Residue replacements in a minibinder against dTTP/UTP pyrophosphatase

The starting design is a 63-residue minibinder that lays a strand and a helix against a dTTP/UTP pyrophosphatase from Bacillota.

Target sequence: MKKIILASASPRRKELLLKYNIKPIIIESKIEERISQKETAAQIAMALSFEKANQVAKGFKDGEIIIGADTIVTCKGKVLGKPKNQDEGKDMLKFLSGKEHEVITGISIVKSNSNIKIIDYERTMVKFRKLTYKKIENYIKTKEYIDKAGGYAIQGLGGILVESINGCYFNVMGLPIYKLDILLERHFDISLL

Starting binder sequence: MKEYAEIKIDPKKSPREQALEAVKEMKENGIPGELVVKSKNPEKQDKLIRAVIKIYLKELFKR

Predicted structure:
Amino acid sequence: MKKIILASASPRRKELLLKYNIKPIIIESKIEERISQKETAAQIAMALSFEKANQVAKGFKDGEIIIGADTIVTCKGKVLGKPKNQDEGKDMLKFLSGKEHEVITGISIVKSNSNIKIIDYERTMVKFRKLTYKKIENYIKTKEYIDKAGGYAIQGLGGILVESINGCYFNVMGLPIYKLDILLERHFDISLL
Amino acid sequence: MKEYAEIKIDPKKSPREQALEAVKEMKENGIPGELVVKSKNPEKQDKLIRAVIKIYLKELFKR
């Protein structure tokens, strides 16, 4: 059985893999996560996913499969990181209200001690319903916005904020599992089912 | 039909040259973003991957 290592501390990415009976070894990358005004969301997501997987892979030599992922939210050209406080969370939800935004996840797979490295990305368009000031305040009171790019979680209570999506739902959670299955099967003969 | 771009490192070409070739292949074949790089030279492999990210993603947002 091939060992799978997730180069991410994200509990949601781990939980998604566990659904398919993949019990990954979790090793958090030491790569500094920066958002540059000069780089696009896709550039940031793909580059960070690759550097995380690549760094972790250096600690392994037995053909382990290292998966890196990084998710960026962008709306109207602005990258939306994790809110620093309650007011920033409110501001993000106000900004997203009634608009479409993009969720872009870079995904990378590096097999340790091998000659193959794989990079891809997934893009999902998310449309927020128009939000009243009261709805925004009530959502922020739940504290679900904490540690979430864009200040919301589609899988959680934030589901009521989302009018529609075009693309992979699980990408919005942070890991496009359908694409991961394609990449693992195509290149490593690993099927999630 | 081609669903991904596969690149084997050519030691006679710079990472930039090969990245431009990879991006051209991806665009001509309608490959959305999957890139597979095979090389026994990790330094050149990583440079190529980084170059593709820089070049391809600029082209992506021009659409």
């Amino acid at each position: 059985m091939k060992k799978i290592i997730l180069a991410s501390a994200s509990p949601r990415r781990k939980e998604l893999l566990l659904k398919y009976n993949i019990k990954p070894i979790i090793i958090e990358s030491k790569i500094e996560e920066r958002i540059s005004q000069k780089e696009t969301a896709a550039q940031i997501a793909m580059a960070l996913s690759f550097e995380k997987a690549n760094q972790v892979a250096k600690g392994f030599k037995d053909g382990e499969i290292i998966i890196g992922a990084d998710t960026i939210v962008t709306c109207k050209g602005k990258v939306l990181g994790k809110p620093k406080n309650q007011d920033e969370g409110k501001d993000m939800l106000k900004f997203l209200s009634g608009k479409e935004h993009e969720v872009i996840t870079g995904i990378s797979i590096v097999k340790s001690n091998s000659n193959i490295k794989i990079i891809d990305y997934e893009r999902t368009m998310v449309k927020f319903r128009k939000l009243t000031y009261k709805k925004i305040e009530n959502y922020i009171k739940t504290k679900e916005y904490i540690d979430k790019a864009g200040g919301y979680a589609i899988q959680g209570l934030g589901g009521i904020l989302v009018e529609s999506i075009n693309g992979c739902y699980f990408n919005v959670m942070g890991l496009p599992i359908y694409k991961l299955d394609i990449l693992l099967e195509r290149h490593f003969d690993i099927s999630l089912l | 039909m081609k669903e991904y771009a596969e690149i084997k490192i050519d030691p006679k070409k710079s990472p930039r040259e090969q990245a431009l070739e990879a991006v051209k292949e991806m665009k001509e074949n309608g490959i959305p973003g999957e890139l597979v790089v095979k090389s026994k030279n990790p330094e050149k492999q990583d440079k190529l991957i980084r170059a593709v990210i820089k070049i391809y993603l600029k082209e992506l947002f021009k659409r």

The binder's second strand pairs with a target strand, Leu35 and Val37 making backbone hydrogen bonds to target Ile119 and Lys117. Its second helix rests against target Gln43, Met46, Ala47 and Phe50, while binder Glu3, Tyr4 and Glu34 gather around target Arg186. All structures here are models, and all binding effects are predicted from them, not measured.

Round 1 changes Leu57 to Phe in the binder's second helix, where leucine touches target Ala42, Gln43 and Met46. With this replacement, the predicted complex is tighter. Phe57 keeps Met46, reaches target Tyr121 and makes a backbone hydrogen bond to target Thr40. Binder Leu35, Lys58 and Phe61 gain contacts with target Ile119, Gln43 and Tyr121, respectively. The ring probably spans the space between the target's helix and strand better, and it is carried forward.

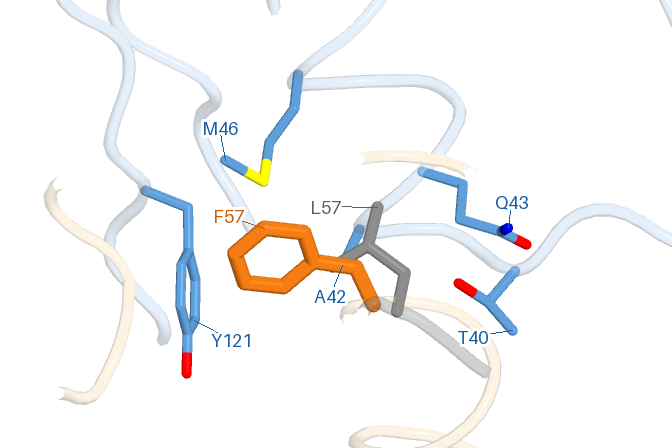
Leu57 to Phe, with the old side chain gray, the new one orange, and target Thr40, Ala42, Gln43, Met46 and Tyr121 blue. Here and below, any dashes link polar atoms that lie close in one sampled model; the text goes by what most predictions agree on, which may be fewer bonds.

Round 2 changes Tyr4 to Phe in a binder loop lying against target Arg186 and His187. This is expected to leave the binder about as potent as the best design so far. Phenylalanine keeps both contacts, suggesting that the hydroxyl adds little. Tyr4 stays.

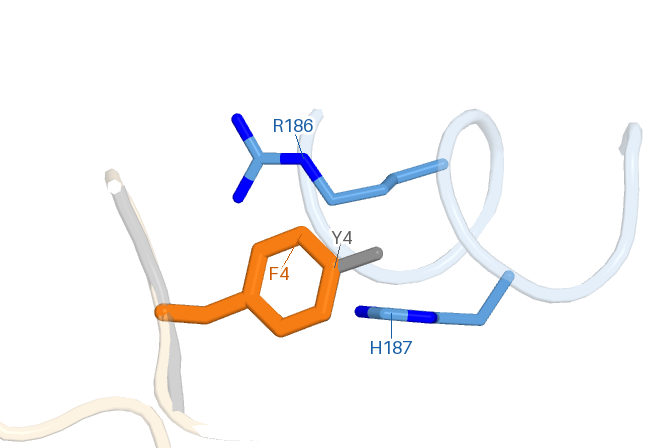
Tyr4 to Phe beside target Arg186 and His187.

Round 3 combines Ile7 to Val, Pro32 to Lys, Gln45 to Met and Leu60 to Lys. Ile7 has no stable target contact, Pro32 grazes target Tyr121, and Leu60 rests on it. Gln45, in the second helix, hydrogen bonds to the backbone of target Asn115 and touches Lys117. Modelled in complex, the variant seems a stronger binder and becomes the best design so far.

Met45 trades the hydrogen bond for packing against target Asn115 and Lys117. Val7 and Lys32 behave like their predecessors, Lys60 leaves Tyr121, and binder Lys58 loses its packing with target Gln43. Methionine's flexible, nonpolar chain may suit this site, but no single replacement can be credited.

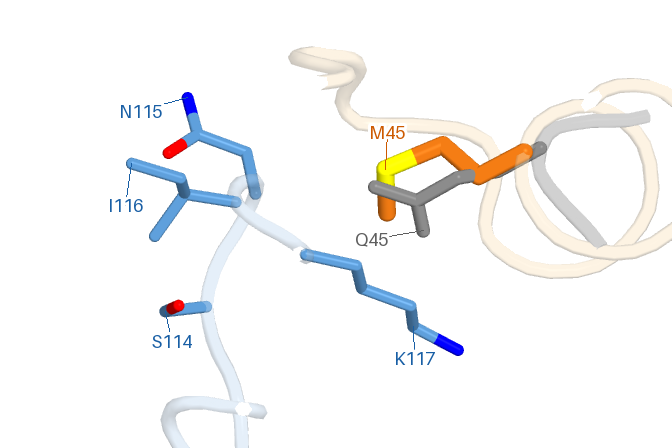
Gln45 to Met beside target Ser114, Asn115, Ile116 and Lys117.

Round 4 tries Tyr4 to Phe in the updated binder, where tyrosine still meets target Arg186 and His187. The replacement leaves predicted affinity about as it is. Either ring again makes the same contacts, and Tyr4 remains.

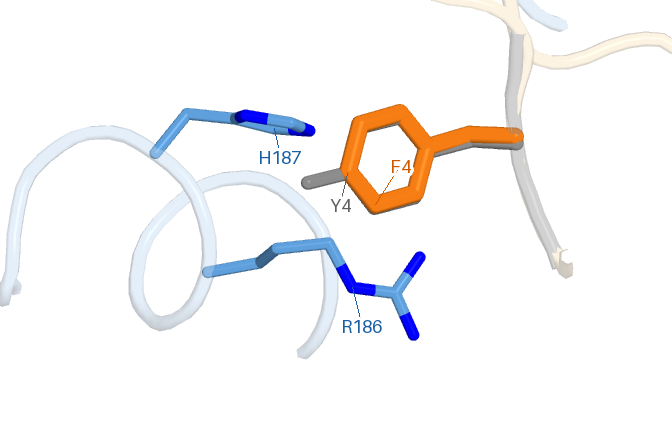
Tyr4 to Phe with target Arg186 and His187.

Round 5 changes Ile9 to Val, at a binder loop position with no lasting target contact. When valine is introduced, the computed complex is about as tight as before. Val9 also stays off the target, although binder Met45 picks up target Ile116. Ile9 is kept.

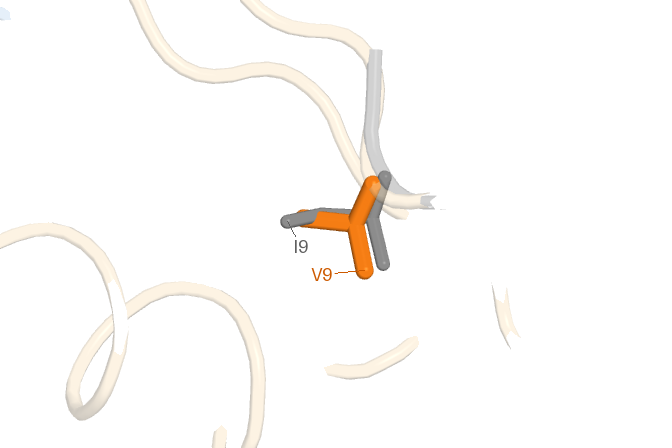
Ile9 to Val, with no target residue near enough to draw.

Round 6 combines Glu3 to Arg, Arg50 to Glu, Ile53 to Met and Lys54 to Ala. Glu3 and Arg50 form salt bridges with target Arg186 and Glu51, respectively. Ile53 sits against target Gln43, Met46, Ala47 and Ile119, and both it and Lys54 make backbone hydrogen bonds to Gln43. Together, the replacements are predicted to render the binder far less potent.

Both salt bridges vanish and Met53 loses its packing against Gln43, though the backbone bonds survive. The charge reversals may set like charges against each other, and methionine may fit less snugly, but their shares cannot be separated. The set is dropped.

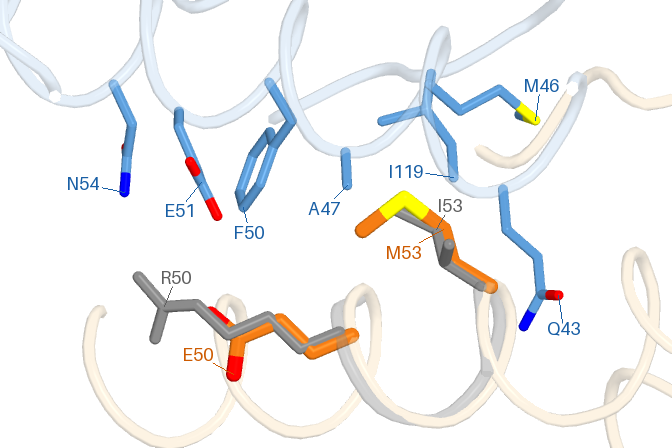
Ile53 to Met and Arg50 to Glu near target Gln43, Met46, Ala47, Phe50, Glu51 and Ile119.

Round 7 changes Leu35 to Trp in the binder's pairing strand, where leucine both hydrogen bonds to and leans on target Ile119. The modelled variant appears a far weaker binder and is set aside. Trp35 keeps those contacts, but binder Ile53 loses Ile119. Binder Glu34, Arg50 and Phe57 gain packing with target Arg186, Phe50 and Gln43, respectively. The bulky indole plausibly shifts the helix out of its seat.

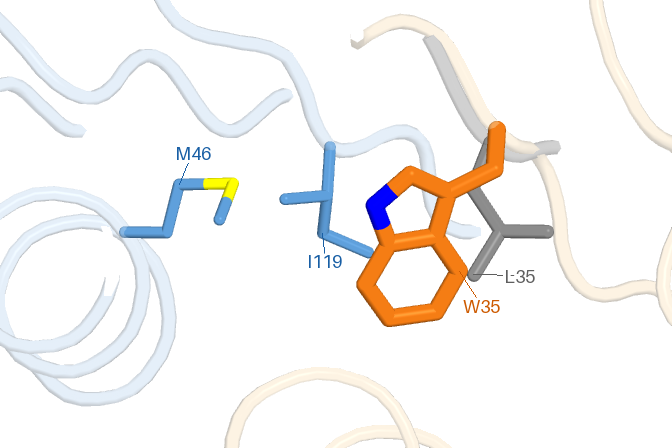
Leu35 to Trp beside target Met46 and Ile119.

Round 8 changes Lys8 to Tyr in the binder's first strand, away from the interface. Predicted affinity is essentially unchanged. Tyrosine finds no stable target contact either, and Lys8 stays.

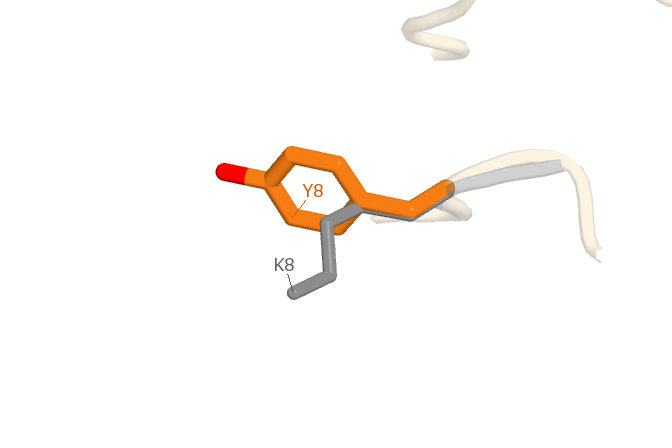
Lys8 to Tyr, with no target residue within drawing range.

Round 9 changes Phe57 to Leu, removing the ring that lies on target Met46 and Tyr121. When leucine returns, the predicted complex is weaker. It touches target Thr40, Ala42 and Gln43, but loses Met46, Tyr121 and the backbone bond to Thr40. As in round 1, the ring's longer reach seems to matter, and Phe57 is retained.

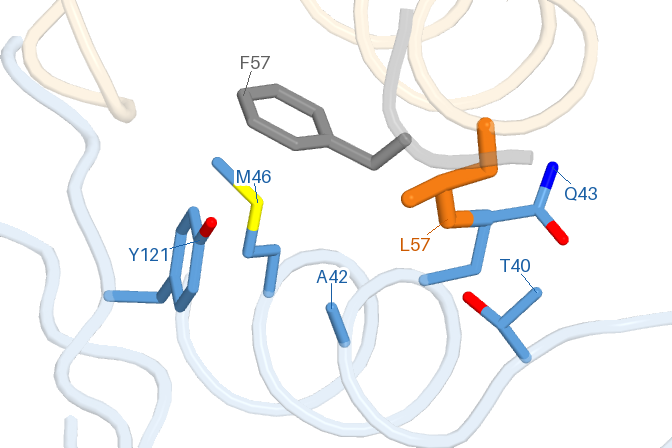
Phe57 to Leu among target Thr40, Ala42, Gln43, Met46 and Tyr121.

Round 10 changes Lys32 to Glu, at a binder loop position that only brushes target Tyr121. This is expected to give a roughly equally potent binder. Glu32 hydrogen bonds to Tyr121, and binder Lys58 regains target Gln43. The new bond may do little more than replace one to water. Lys32 stays.

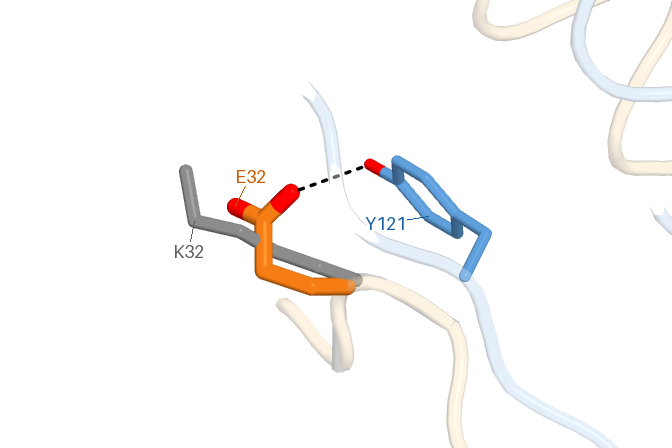
Lys32 to Glu beside target Tyr121.

Round 11 changes Val37 to Tyr, where the binder's strand pairs with the backbone of target Lys117. In the model, this variant looks a much weaker binder. Tyr37 keeps the pairing and reaches target Ile119, but binder Leu35 and Ile53 lose their packing there, and Phe57 loses its bond to target Thr40. The large ring probably displaces neighbours that already fit. Val37 is kept.

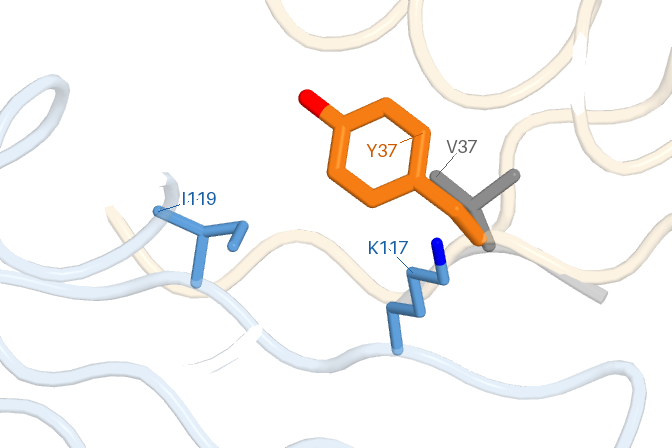
Val37 to Tyr beside target Lys117 and Ile119.

Round 12 changes Ser39 to Gly in the loop after that strand, where serine shares a backbone hydrogen bond with target Asn115. The replacement improves predicted affinity, giving a new best design so far. The bond persists, and binder Met45 gains target Ile116. Glycine may let the loop turn with less strain. The added contact alone is an unlikely explanation, since it also appears in round 5 without benefit.

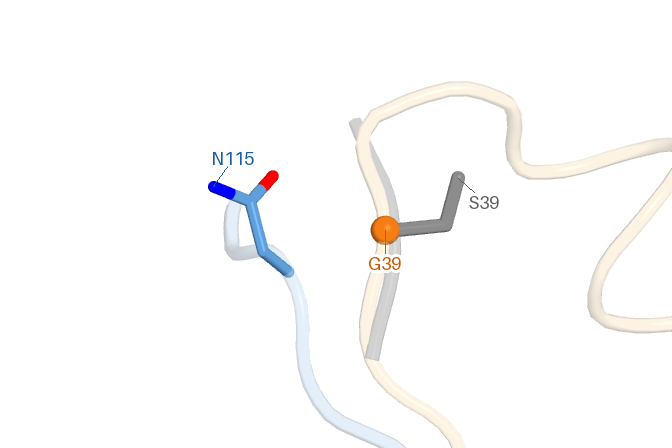
Ser39 to Gly beside target Asn115.

Round 13 changes Glu3 to Lys, at the binder's salt bridge with target Arg186. With lysine in place, the computed complex is hardly different in strength. Lys3 only skims Arg186, so this bridge seems dispensable, and its loss is unlikely to explain round 6. Glu3 stays.

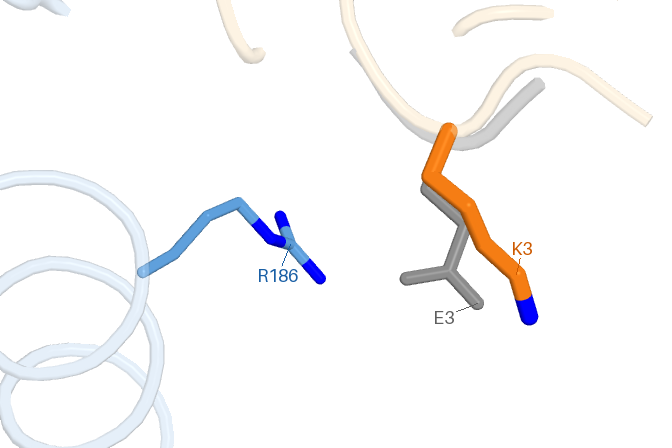
Glu3 to Lys beside target Arg186.

Round 14 changes Arg50 to Gln, where the binder's helix forms a salt bridge with target Glu51. The binder is predicted to remain about equally potent. Gln50 holds no stable contact, while binder Phe61 gains target Thr40. This bridge also seems to add little, although a neutral residue does not test the charge reversal of round 6. Arg50 remains.

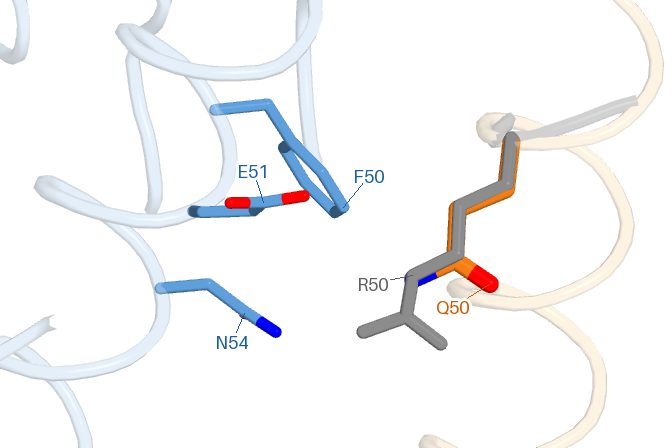
Arg50 to Gln near target Phe50, Glu51 and Asn54.

Round 15 combines Met45 to Tyr, Ile53 to Asn, Lys54 to His and Phe57 to Glu along the binder's second helix. Met45 lies along target Asn115 through Lys117, Lys54 has its backbone bond to Gln43, and Ile53 and Phe57 cover the target patch around Met46, Ala47, Ile119 and Tyr121. The modelled variant seems a far weaker binder and is discarded. It cannot be placed reliably on the target, so its contacts are unknown. Polar side chains facing a nonpolar patch are a plausible cause, but no replacement is isolated.

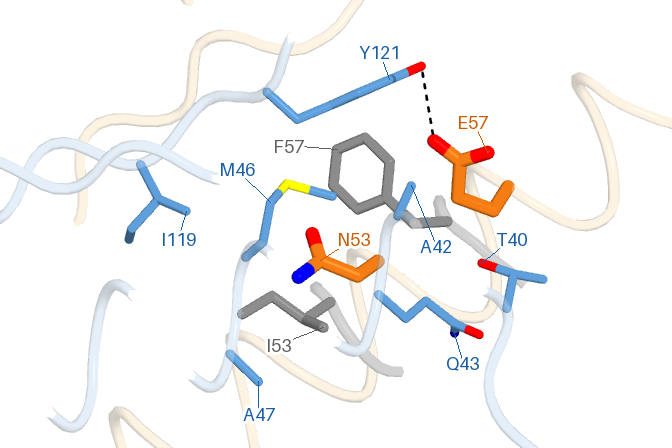
Phe57 to Glu and Ile53 to Asn with target Thr40, Gln43, Met46, Ala47, Ile119 and Tyr121.

Round 16 changes Lys58 to Glu, at a binder helix position in glancing contact with target Thr40 and Gln43. Computed affinity stays about level. Glutamate is just as peripheral, which may explain why charge matters little here. Lys58 is kept.

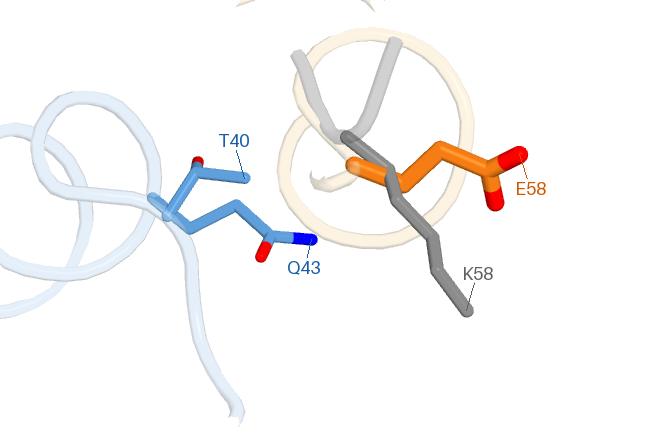
Lys58 to Glu near target Thr40 and Gln43.

Round 17 changes Lys54 to Arg, where the binder's helix makes a backbone hydrogen bond to target Gln43. When arginine is introduced, the predicted complex is about as tight. The bond remains, apparently indifferent to the side chain, and Lys54 stays.

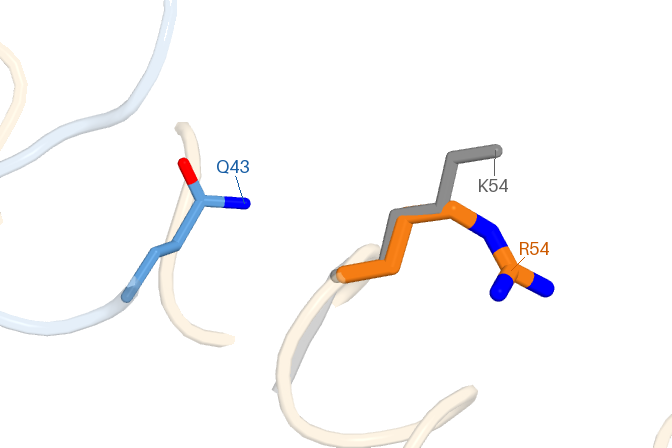
Lys54 to Arg beside target Gln43.

The best design overall comes from round 12 and carries Ile7 to Val, Pro32 to Lys, Ser39 to Gly, Gln45 to Met, Leu57 to Phe and Leu60 to Lys. It is predicted to bind far better than the start, with a confidently modelled interface.

Final binder sequence: MKEYAEVKIDPKKSPREQALEAVKEMKENGIKGELVVKGKNPEKMDKLIRAVIKIYFKEKFKR

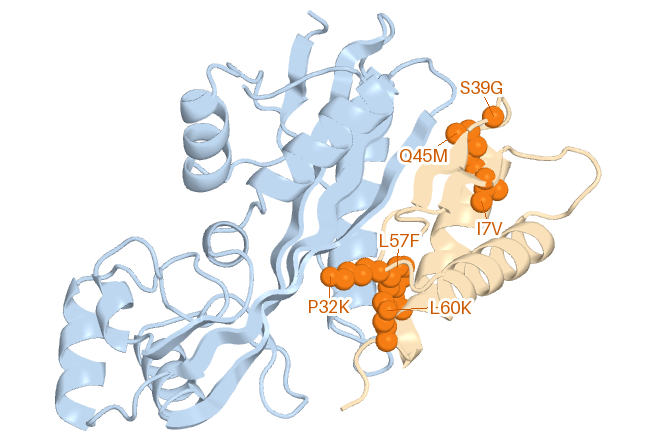
The final complex, with the target pale blue, the binder pale orange and side chains that differ from the start as orange spheres.

The predictions favor a binder that pairs its backbone with target Asn115, Lys117 and Ile119 and covers the adjoining nonpolar surface with a helix. Along the binder's strand they favor aliphatic Leu35 and Val37, followed by glycine at 39. On the helix they favor an aromatic ring at 57, reaching target Met46 and Tyr121. Binder Met45, Ile49, Ile53 and Phe61 supply further nonpolar packing, and Glu34 and Asp46 form salt bridges with target Arg186 and Lys117, though none of these is tested alone.

The single charge changes at binder positions 3, 32, 50 and 58 make little predicted difference. The clearest thing to avoid is a bulky aromatic at 35 or 37. On the less direct evidence of combined replacements, the predictions also disfavor polar residues at 53 and 57, and possibly an acid facing target Glu51.